Substitutions in a minibinder against a Lysinibacillus RecT-family recombinase

The target is a phage RecT-family recombinase from Lysinibacillus, possibly a single domain of it.

Target sequence: MQSAQLGVEPNTGLGQAYLIPYGKQVHFLLGYKGLIDLAVRSGQYKAIYAYEVFQEVEFSYSYGLHKDLVHVPSQNPQGEPIGYYAVYHLKNGGYDFVYWTRERVEKHAHKFSQAVQKGWTSPWKTNYDAMAKKAVLKEVLKYAPKSI

Starting binder, the first parent sequence: DFSYFKKEFKNLEELFKALKELKKLLKYYYENGILTKKDFENFSISYLNFAFQLDDFVEKASESEEELFKESFEIFFEVDKILKKAKKEFAKQ

Here is the predicted structure of the unmutated complex.
Amino acid sequence: MQSAQLGVEPNTGLGQAYLIPYGKQVHFLLGYKGLIDLAVRSGQYKAIYAYEVFQEVEFSYSYGLHKDLVHVPSQNPQGEPIGYYAVYHLKNGGYDFVYWTRERVEKHAHKFSQAVQKGWTSPWKTNYDAMAKKAVLKEVLKYAPKSI
Amino acid sequence: DFSYFKKEFKNLEELFKALKELKKLLKYYYENGILTKKDFENFSISYLNFAFQLDDFVEKASESEEELFKESFEIFFEVDKILKKAKKEFAKQ
Repeated sequence: MQSAQLGVEPNTGLGQAYLIPYGKQVHFLLGYKGLIDLAVRSGQYKAIYAYEVFQEVEFSYSYGLHKDLVHVPSQNPQGEPIGYYAVYHLKNGGYDFVYWTRERVEKHAHKFSQAVQKGWTSPWKTNYDAMAKKAVLKEVLKYAPKSI
Repeated sequence: DFSYFKKEFKNLEELFKALKELKKLLKYYYENGILTKKDFENFSISYLNFAFQLDDFVEKASESEEELFKESFEIFFEVDKILKKAKKEFAKQ
């Protein structure tokens, strides 16, 4: 049995997104997002989460028929993240992930945010890491099961 | 009630009205010294919900909506500044 990563740092705010099976705490953290809320309420998910990846940590991933992602985070991360990923695990054993480099996140923001394109102050300036995790979460859930 | 601030808004106009209400409530709590750590967490979650939905709405925005977005971002930034000040004050305790 693969260990589910059910990590919430209650004092870190919404920089982390994850699923504690069907508890009220998940609804507080994820209830503001239609895609995530629908996925959680479907009852099909064991876990949904996203993380920043910092320099000089153990991190590797592969796509393809046998997708894998390994991340051993630093307890004392330094500098800015080099990338971001989101993962879901289904109760039936299915899973998927998306990893974007910081560069790819920046390209995404410029492509889709008119505020970024025009140089306005926006959440991409004030909450960059949260917005990056939102972007990879949205991507990984795009084709994931949301209703029964 | 914080559930109102955590919902999915129908459009930018509804988000803008709710964001003004969030700012008014947060200012009241902060300026009167009644902002607890639990309330700060609820305001922070609500604030992040607004951040995500502003990003979603601006992606699809027409040119006619630019002024409303600018006003919304200004209010959002005021909320951000209050929350950052409060966060620093909690860290000194």

All structures here are predictions, and every binding outcome is computed from them rather than measured.

The first mutant changes the binder by E8→D, Y47→K and F69→E. Predicted binding is far weaker, and no reliable complex emerges. In the parent sequence, Y47 on helix 2 lies against target N127 and hydrogen-bonds to it, F69 on helix 3 grazes target W120, and loop residue E8 has no lasting partner. Trading both aromatic rings for charges may be costly, but the effects cannot be separated.

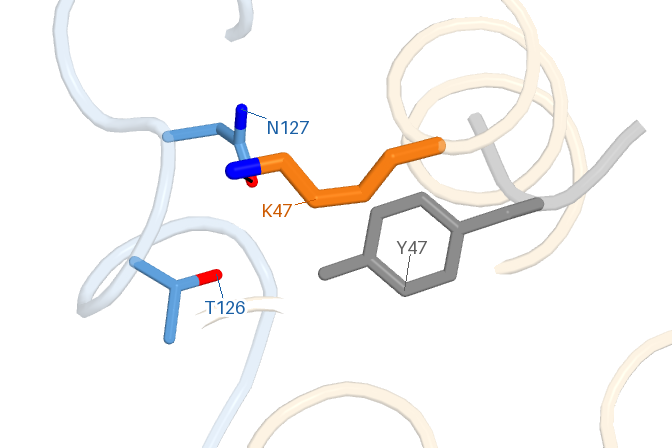
Y47→K near target T126 and N127, with the old side chain in gray, the new one in orange and target residues in blue. The close-ups each come from a single predicted structure, whose polar contacts are dashed; the discussion ignores those that don't recur across predictions.

With E8→W, E59→A and F73→L, predicted binding is essentially unchanged. W8 finds no partner, and A59 keeps only a trace of the helix 2 contact with target F112. On helix 3, F73 covers target A115, W120, S122 and P123, whereas leucine retains just S122. The binder shifts and its V58 and A61 lose their backbone hydrogen bonds to target Q114, so the contacts do not explain the tolerance.

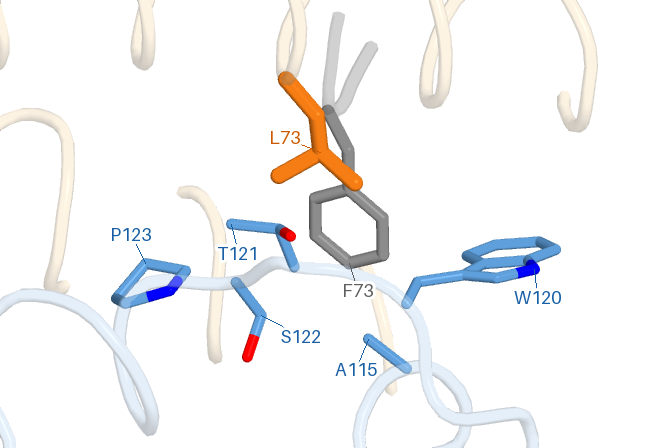
F73→L beside target A115 and W120 through P123.

The next mutant combines E41→F, E66→L and D80→L, and predicted binding weakens. The binder adopts another orientation, with F41 on helix 2 against target S42 and Q44. On helix 3, L66 gives up the salt bridge to target K118 and the contact with W120, while L80 leaves target T126. The added hydrophobic surface apparently does not make up for the original arrangement.

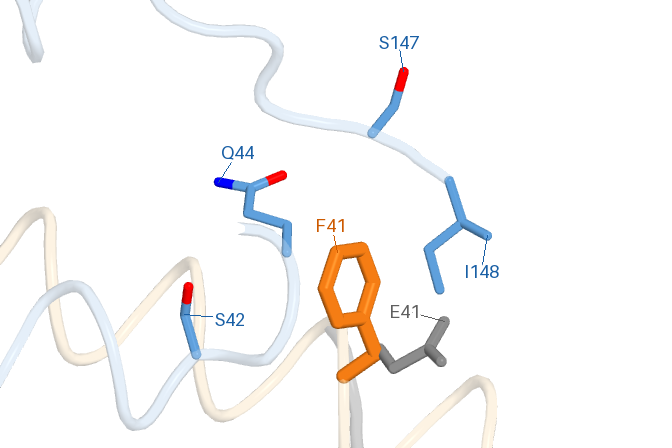
E41→F near target S42 and Q44, with the old binder laid onto the new pose.

L48→I, A61→Q and F73→L together give weaker predicted binding. I48 on helix 2 loses the leucine's contact with target L14, and L73 holds target W120 and S122 but not A115 or P123. Loop residue Q61 still hydrogen-bonds to target Q114, but the backbone bonds from binder positions 58 and 61 disappear. New contacts, from binder V58 to target S113 and binder F69 to target W120, seem not to compensate.

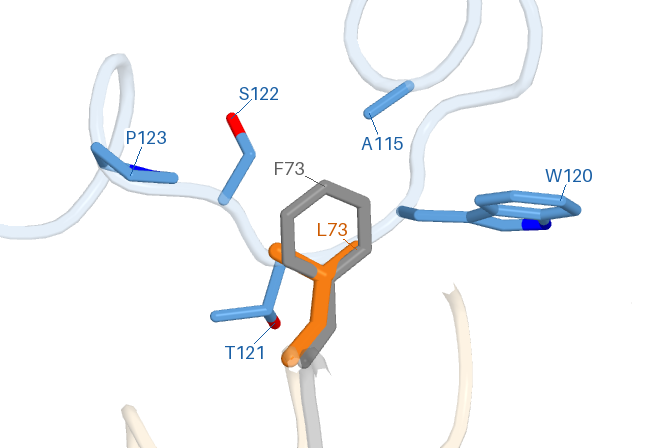
F73→L with target A115, W120, S122 and P123.

F69→L is tested alone. Predicted binding is much weaker, with no dependable placement of the binder. F69 only brushes target W120 and leucine is also hydrophobic, so the contacts offer little explanation for so large an effect.

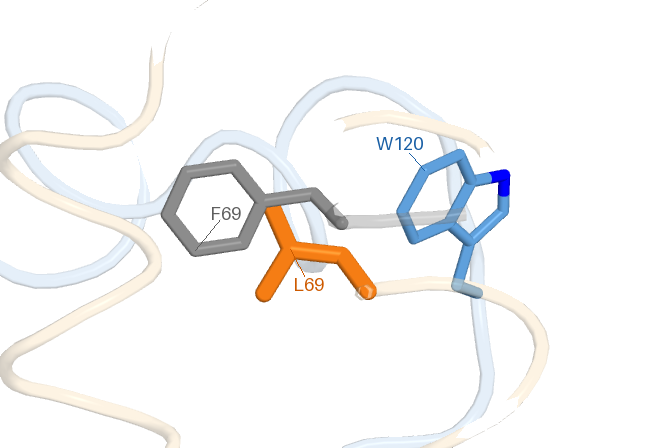
F69→L next to target W120.

For D55→W, A61→T and E66→Y, predicted binding is far weaker. D55 on helix 2 normally hydrogen-bonds to target W124, rests against M131 and forms a salt bridge with K134. Tryptophan is bulky and uncharged, and in a reoriented complex it lies against target L30 and K134. Binder T61 loses target Q114, and binder Y66 moves to target L19 and P21. Losing both acidic side chains is a plausible cause.

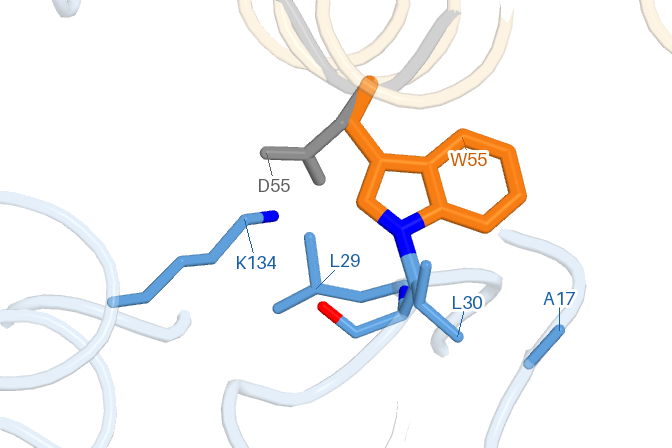
D55→W near target L30 and K134, with the old binder laid onto the new pose.

The substitutions F52→Y, F73→Y and F76→Q weaken predicted binding. F52 on helix 2 sits among target Y32, A130, M131 and K134, a largely nonpolar setting that may suit a hydroxyl poorly. The binder docks differently, with Y52 and Y73 hydrogen-bonding to the target backbone at K138 and F28, respectively. Q76 on helix 3 loses the ring's contact with target P123.

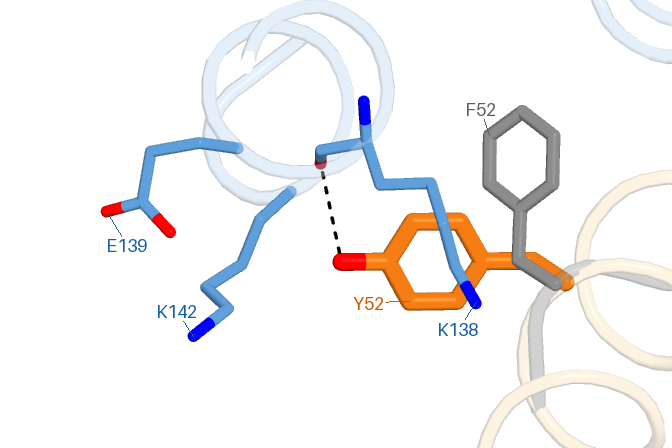
F52→Y near target K138, E139 and K142, with the old binder laid onto the new pose.

A mutant carrying A51→L, E59→D and F73→L shows weaker predicted binding. The small A51 on helix 2 fits against target P123, but L51 meets target L30, L35 and L38 in a different binding mode. D59 only skims target F112 and Q114, and L73 skims target F28. Leucine may be too large for the original spot at 51, though this mutant does not isolate it.

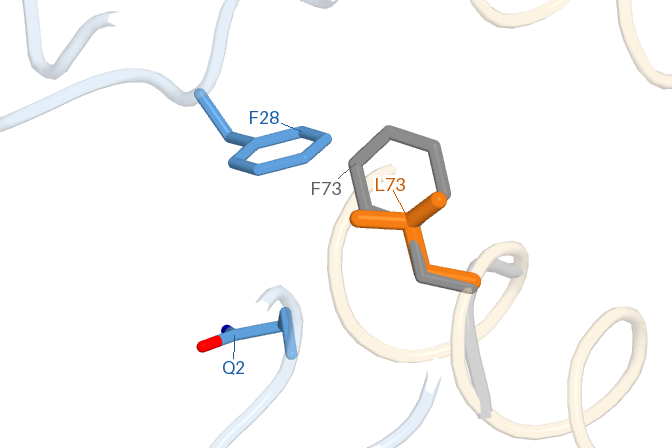
F73→L near target Q2 and F28, with the old binder laid onto the new pose.

After D55→N, E59→A and D80→S, predicted binding is far weaker and the binder has no well-defined position. Asparagine resembles aspartate in shape but cannot form the salt bridge to target K134. Because E59→A was tolerated in an earlier combination, suspicion falls on that missing charge or on shortening D80, which touches target T126.

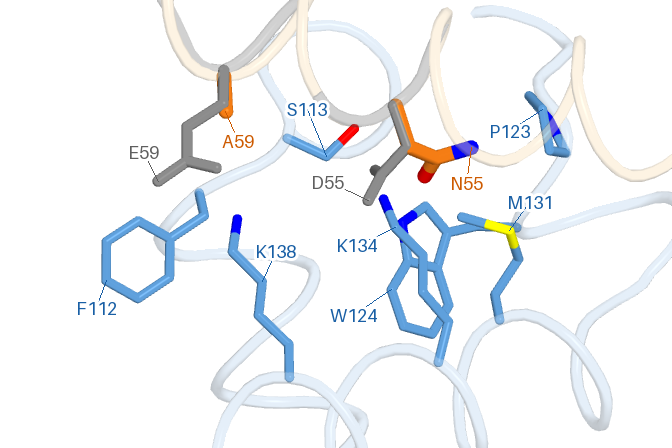
D55→N and E59→A near target F112, W124 and K134, with the mutant laid onto the parent's pose.

On its own, A61→Q makes predicted binding weaker. The glutamine merely brushes target Q114, K118 and W120. The backbone hydrogen bonds from binder positions 58 and 61 to Q114 vanish, and binder F52 loses target Y32. A long side chain may fit this loop poorly, although the lost bonds cannot be the whole story, since an earlier mutant shed them without penalty.

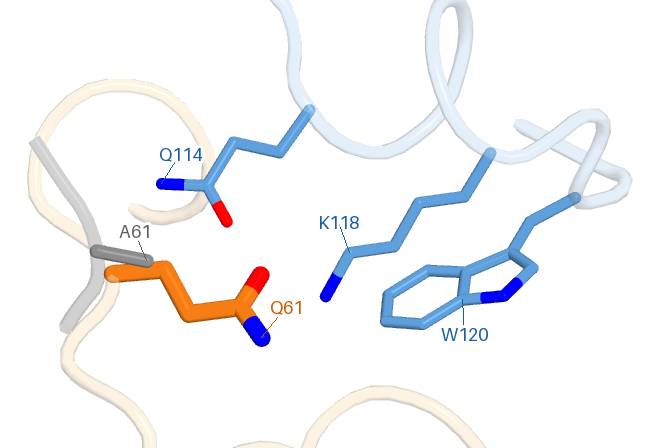
A61→Q beside target Q114, K118 and W120.

E41→Y, D55→W and D80→N leave predicted binding much weaker, with no trustworthy complex to inspect. E41 only grazes target P10 in the parent sequence, and asparagine at 80 is similar in size to aspartate. The likeliest culprit is W55, which cannot supply the carboxylate that engages target W124 and K134.

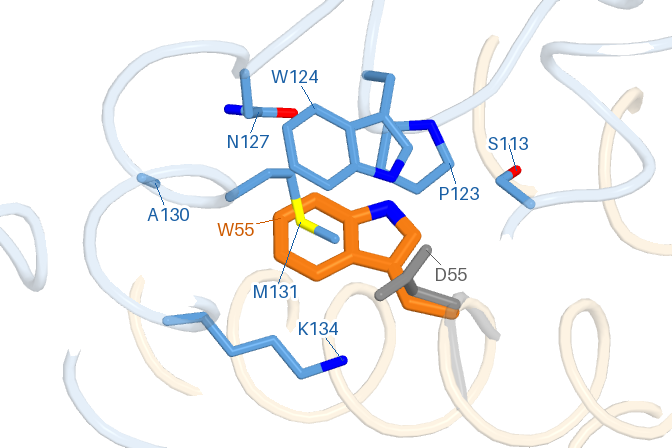
D55→W near target W124, M131 and K134, with the mutant laid onto the parent's pose.

The single substitution V58→D, on helix 2, gives stronger predicted binding. Valine reaches target Q114 only through a backbone hydrogen bond. With a shift in the binder's position, aspartate keeps that bond, nestles against Q114, and adds hydrogen bonds to target S113 and the backbone of Q114 and A115. A short carboxylate is well suited to accepting bonds from a hydroxyl and exposed backbone amides, which probably explains the gain. This mutant becomes the parent sequence.

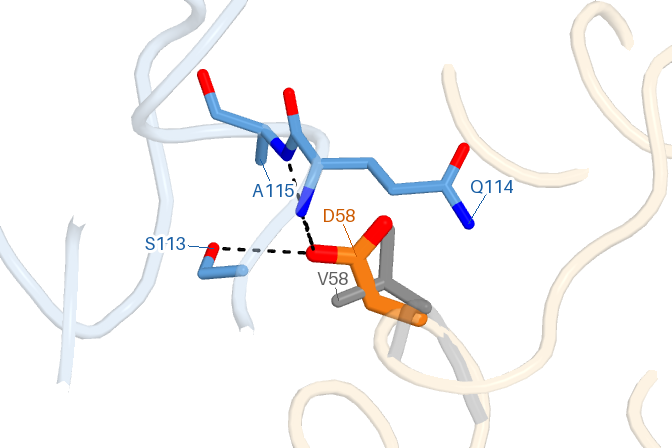
V58→D beside target S113, Q114 and A115.

Next come E8→P, F69→L and F77→E, and predicted binding is stronger. On helix 3, F77 rests on target T126, whereas E77 hydrogen-bonds to target T121 and forms a salt bridge with K125. L69 settles against target W120, and P8 just grazes target G34. As the binder shifts, its E41 and I45 reach target H27 and its F52 reaches L35, while its D55 keeps the hydrogen bond to target W124 but fits less closely against it.

The new charge pair is an attractive explanation, but no mutant isolates it. F69→L was very damaging alone in the starting binder, so its effect appears to depend on the surrounding sequence. All three substitutions join D58 in the parent sequence.

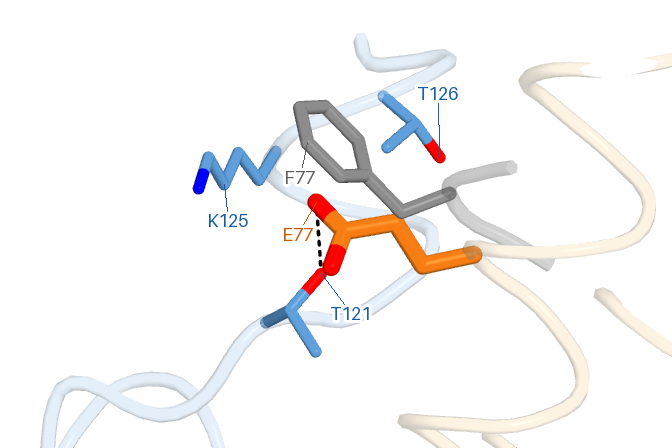
F77→E with target T121, K125 and T126.

With P8→I, A51→V and F73→G, predicted binding becomes weaker. I8 reaches target K33, and V51 adds target N127 and M131 to its P123 contact. Glycine, however, leaves almost bare the patch that F73 covers, target A115 and W120 through P123, and it tends to destabilize helices. The binder's recent contacts with target H27 and L35 also go. These losses plausibly outweigh the gains.

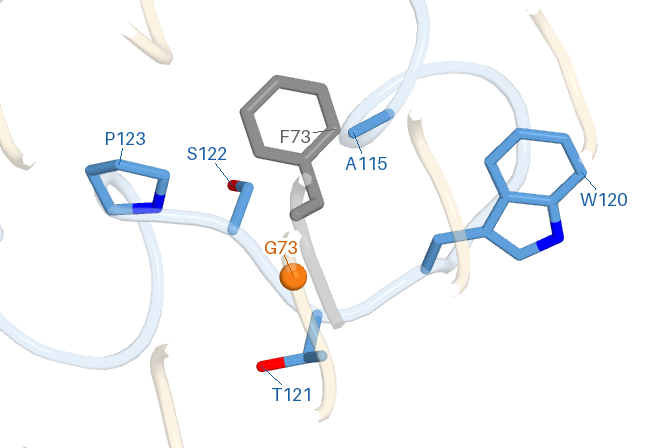
F73→G facing target A115 and W120 through P123.

D1→S, P8→K and E66→D leave predicted binding about level. Neither S1 nor K8, both in loop, engages the target. D66 preserves the salt bridge to target K118 and the contact with W120, suggesting that either acid serves here. Binder Y47 loses target N127 and binder F52 loses L35 at no evident cost. The parent sequence is retained.

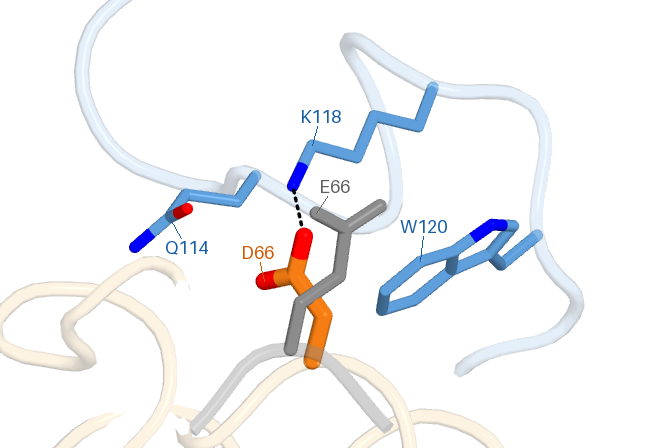
E66→D near target Q114, K118 and W120.

The combination of D55→L, D58→L and A61→T makes predicted binding far weaker, and the complex cannot be modelled with confidence. Leucine can reproduce neither the D55 bonds to target W124 and K134 nor the D58 side-chain bonds along target S113 to A115. Removing both polar anchors is the probable cause, though T61 may contribute.

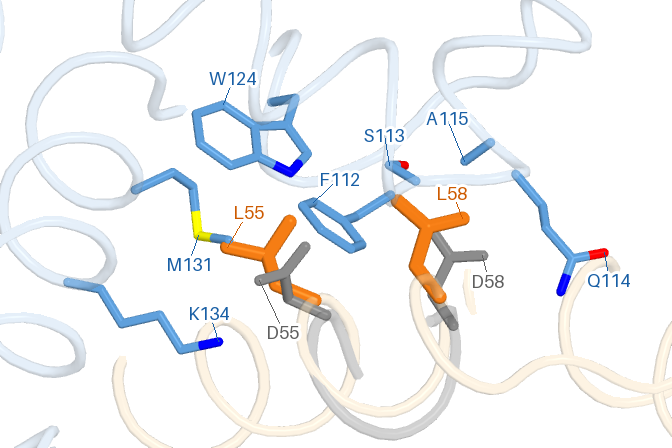
D58→L and D55→L near target S113, Q114, W124 and K134, with the mutant laid onto the parent's pose.

Q53→H, on helix 2, makes little difference to predicted binding. Histidine lies against target L35 as glutamine does. Binder F73 loses its contact with target T121, and the hydrogen bonds from binder E77 to T121 and binder K84 to the target T126 backbone disappear, so these appear dispensable. The substitution is not kept.

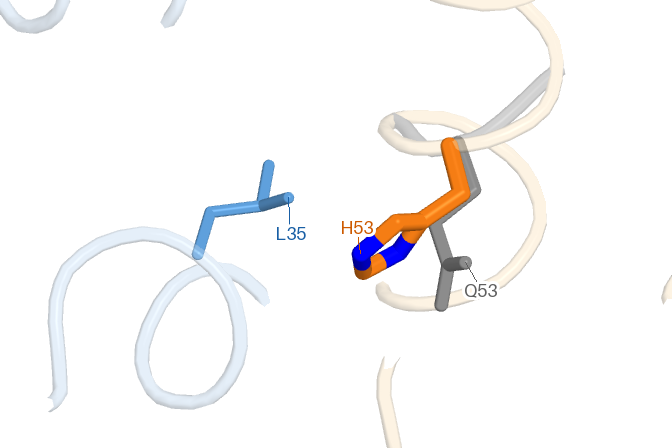
Q53→H beside target L35.

Predicted binding for the K6→Q mutant is about the same as for the parent sequence. This loop position skims target G34 as lysine and K33 as glutamine, so it probably contributes little. Binder F52 and Q53 lose target L35 without apparent consequence, and K6 stays.

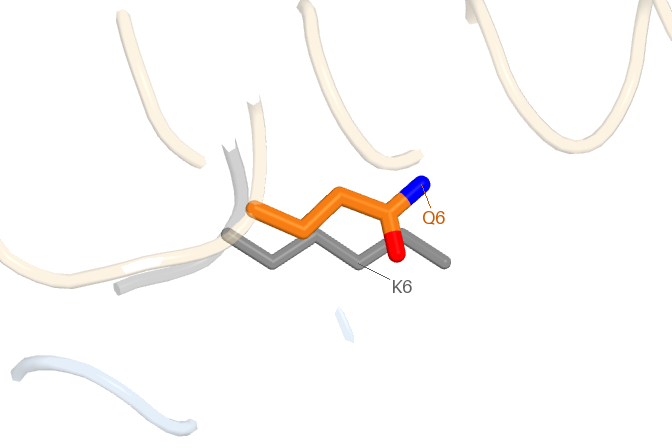
K6→Q, with no target residue close enough to be drawn.

The best design overall carries E8→P, V58→D, F69→L and F77→E, and its predicted binding is far stronger than that of the starting binder.

Final sequence: DFSYFKKPFKNLEELFKALKELKKLLKYYYENGILTKKDFENFSISYLNFAFQLDDFDEKASESEEELLKESFEIFEEVDKILKKAKKEFAKQ

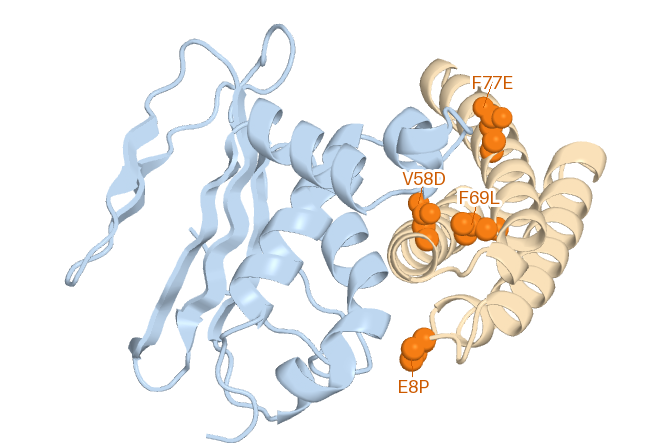
The whole final complex, with the target in pale blue, the binder in pale orange and the side chains that differ from the start as orange spheres.

The predictions favor a binder whose helices 2 and 3 present acidic groups around a hydrophobic center. Aspartate at binder position 58, facing target S113 to A115, is the one gain traced to a single substitution. Aspartate at 55 appears central for target W124 and K134, since every mutant replacing it has far weaker predicted binding, though always alongside other changes. Binder D56 pairs with target K134 and K138, either acid at 66 with K118, and E77 with K125.

For the center, the predictions favor keeping binder F52 against target Y32, A130 and M131, and F73 across target W120 to P123, although leucine at 73 is tolerated in one combination. Binder A51 and F76 cover target P123, and L69 meets target W120 in the final sequence context. The changes to avoid are removing the charge at 55 or 58, putting glutamine in place of A61 and, less certainly, enlarging A51 or stripping position 73 to glycine. Extra hydrophobic bulk in place of the interface acids brings no predicted benefit, while binder positions 1, 6 and 8 seem to ask for little.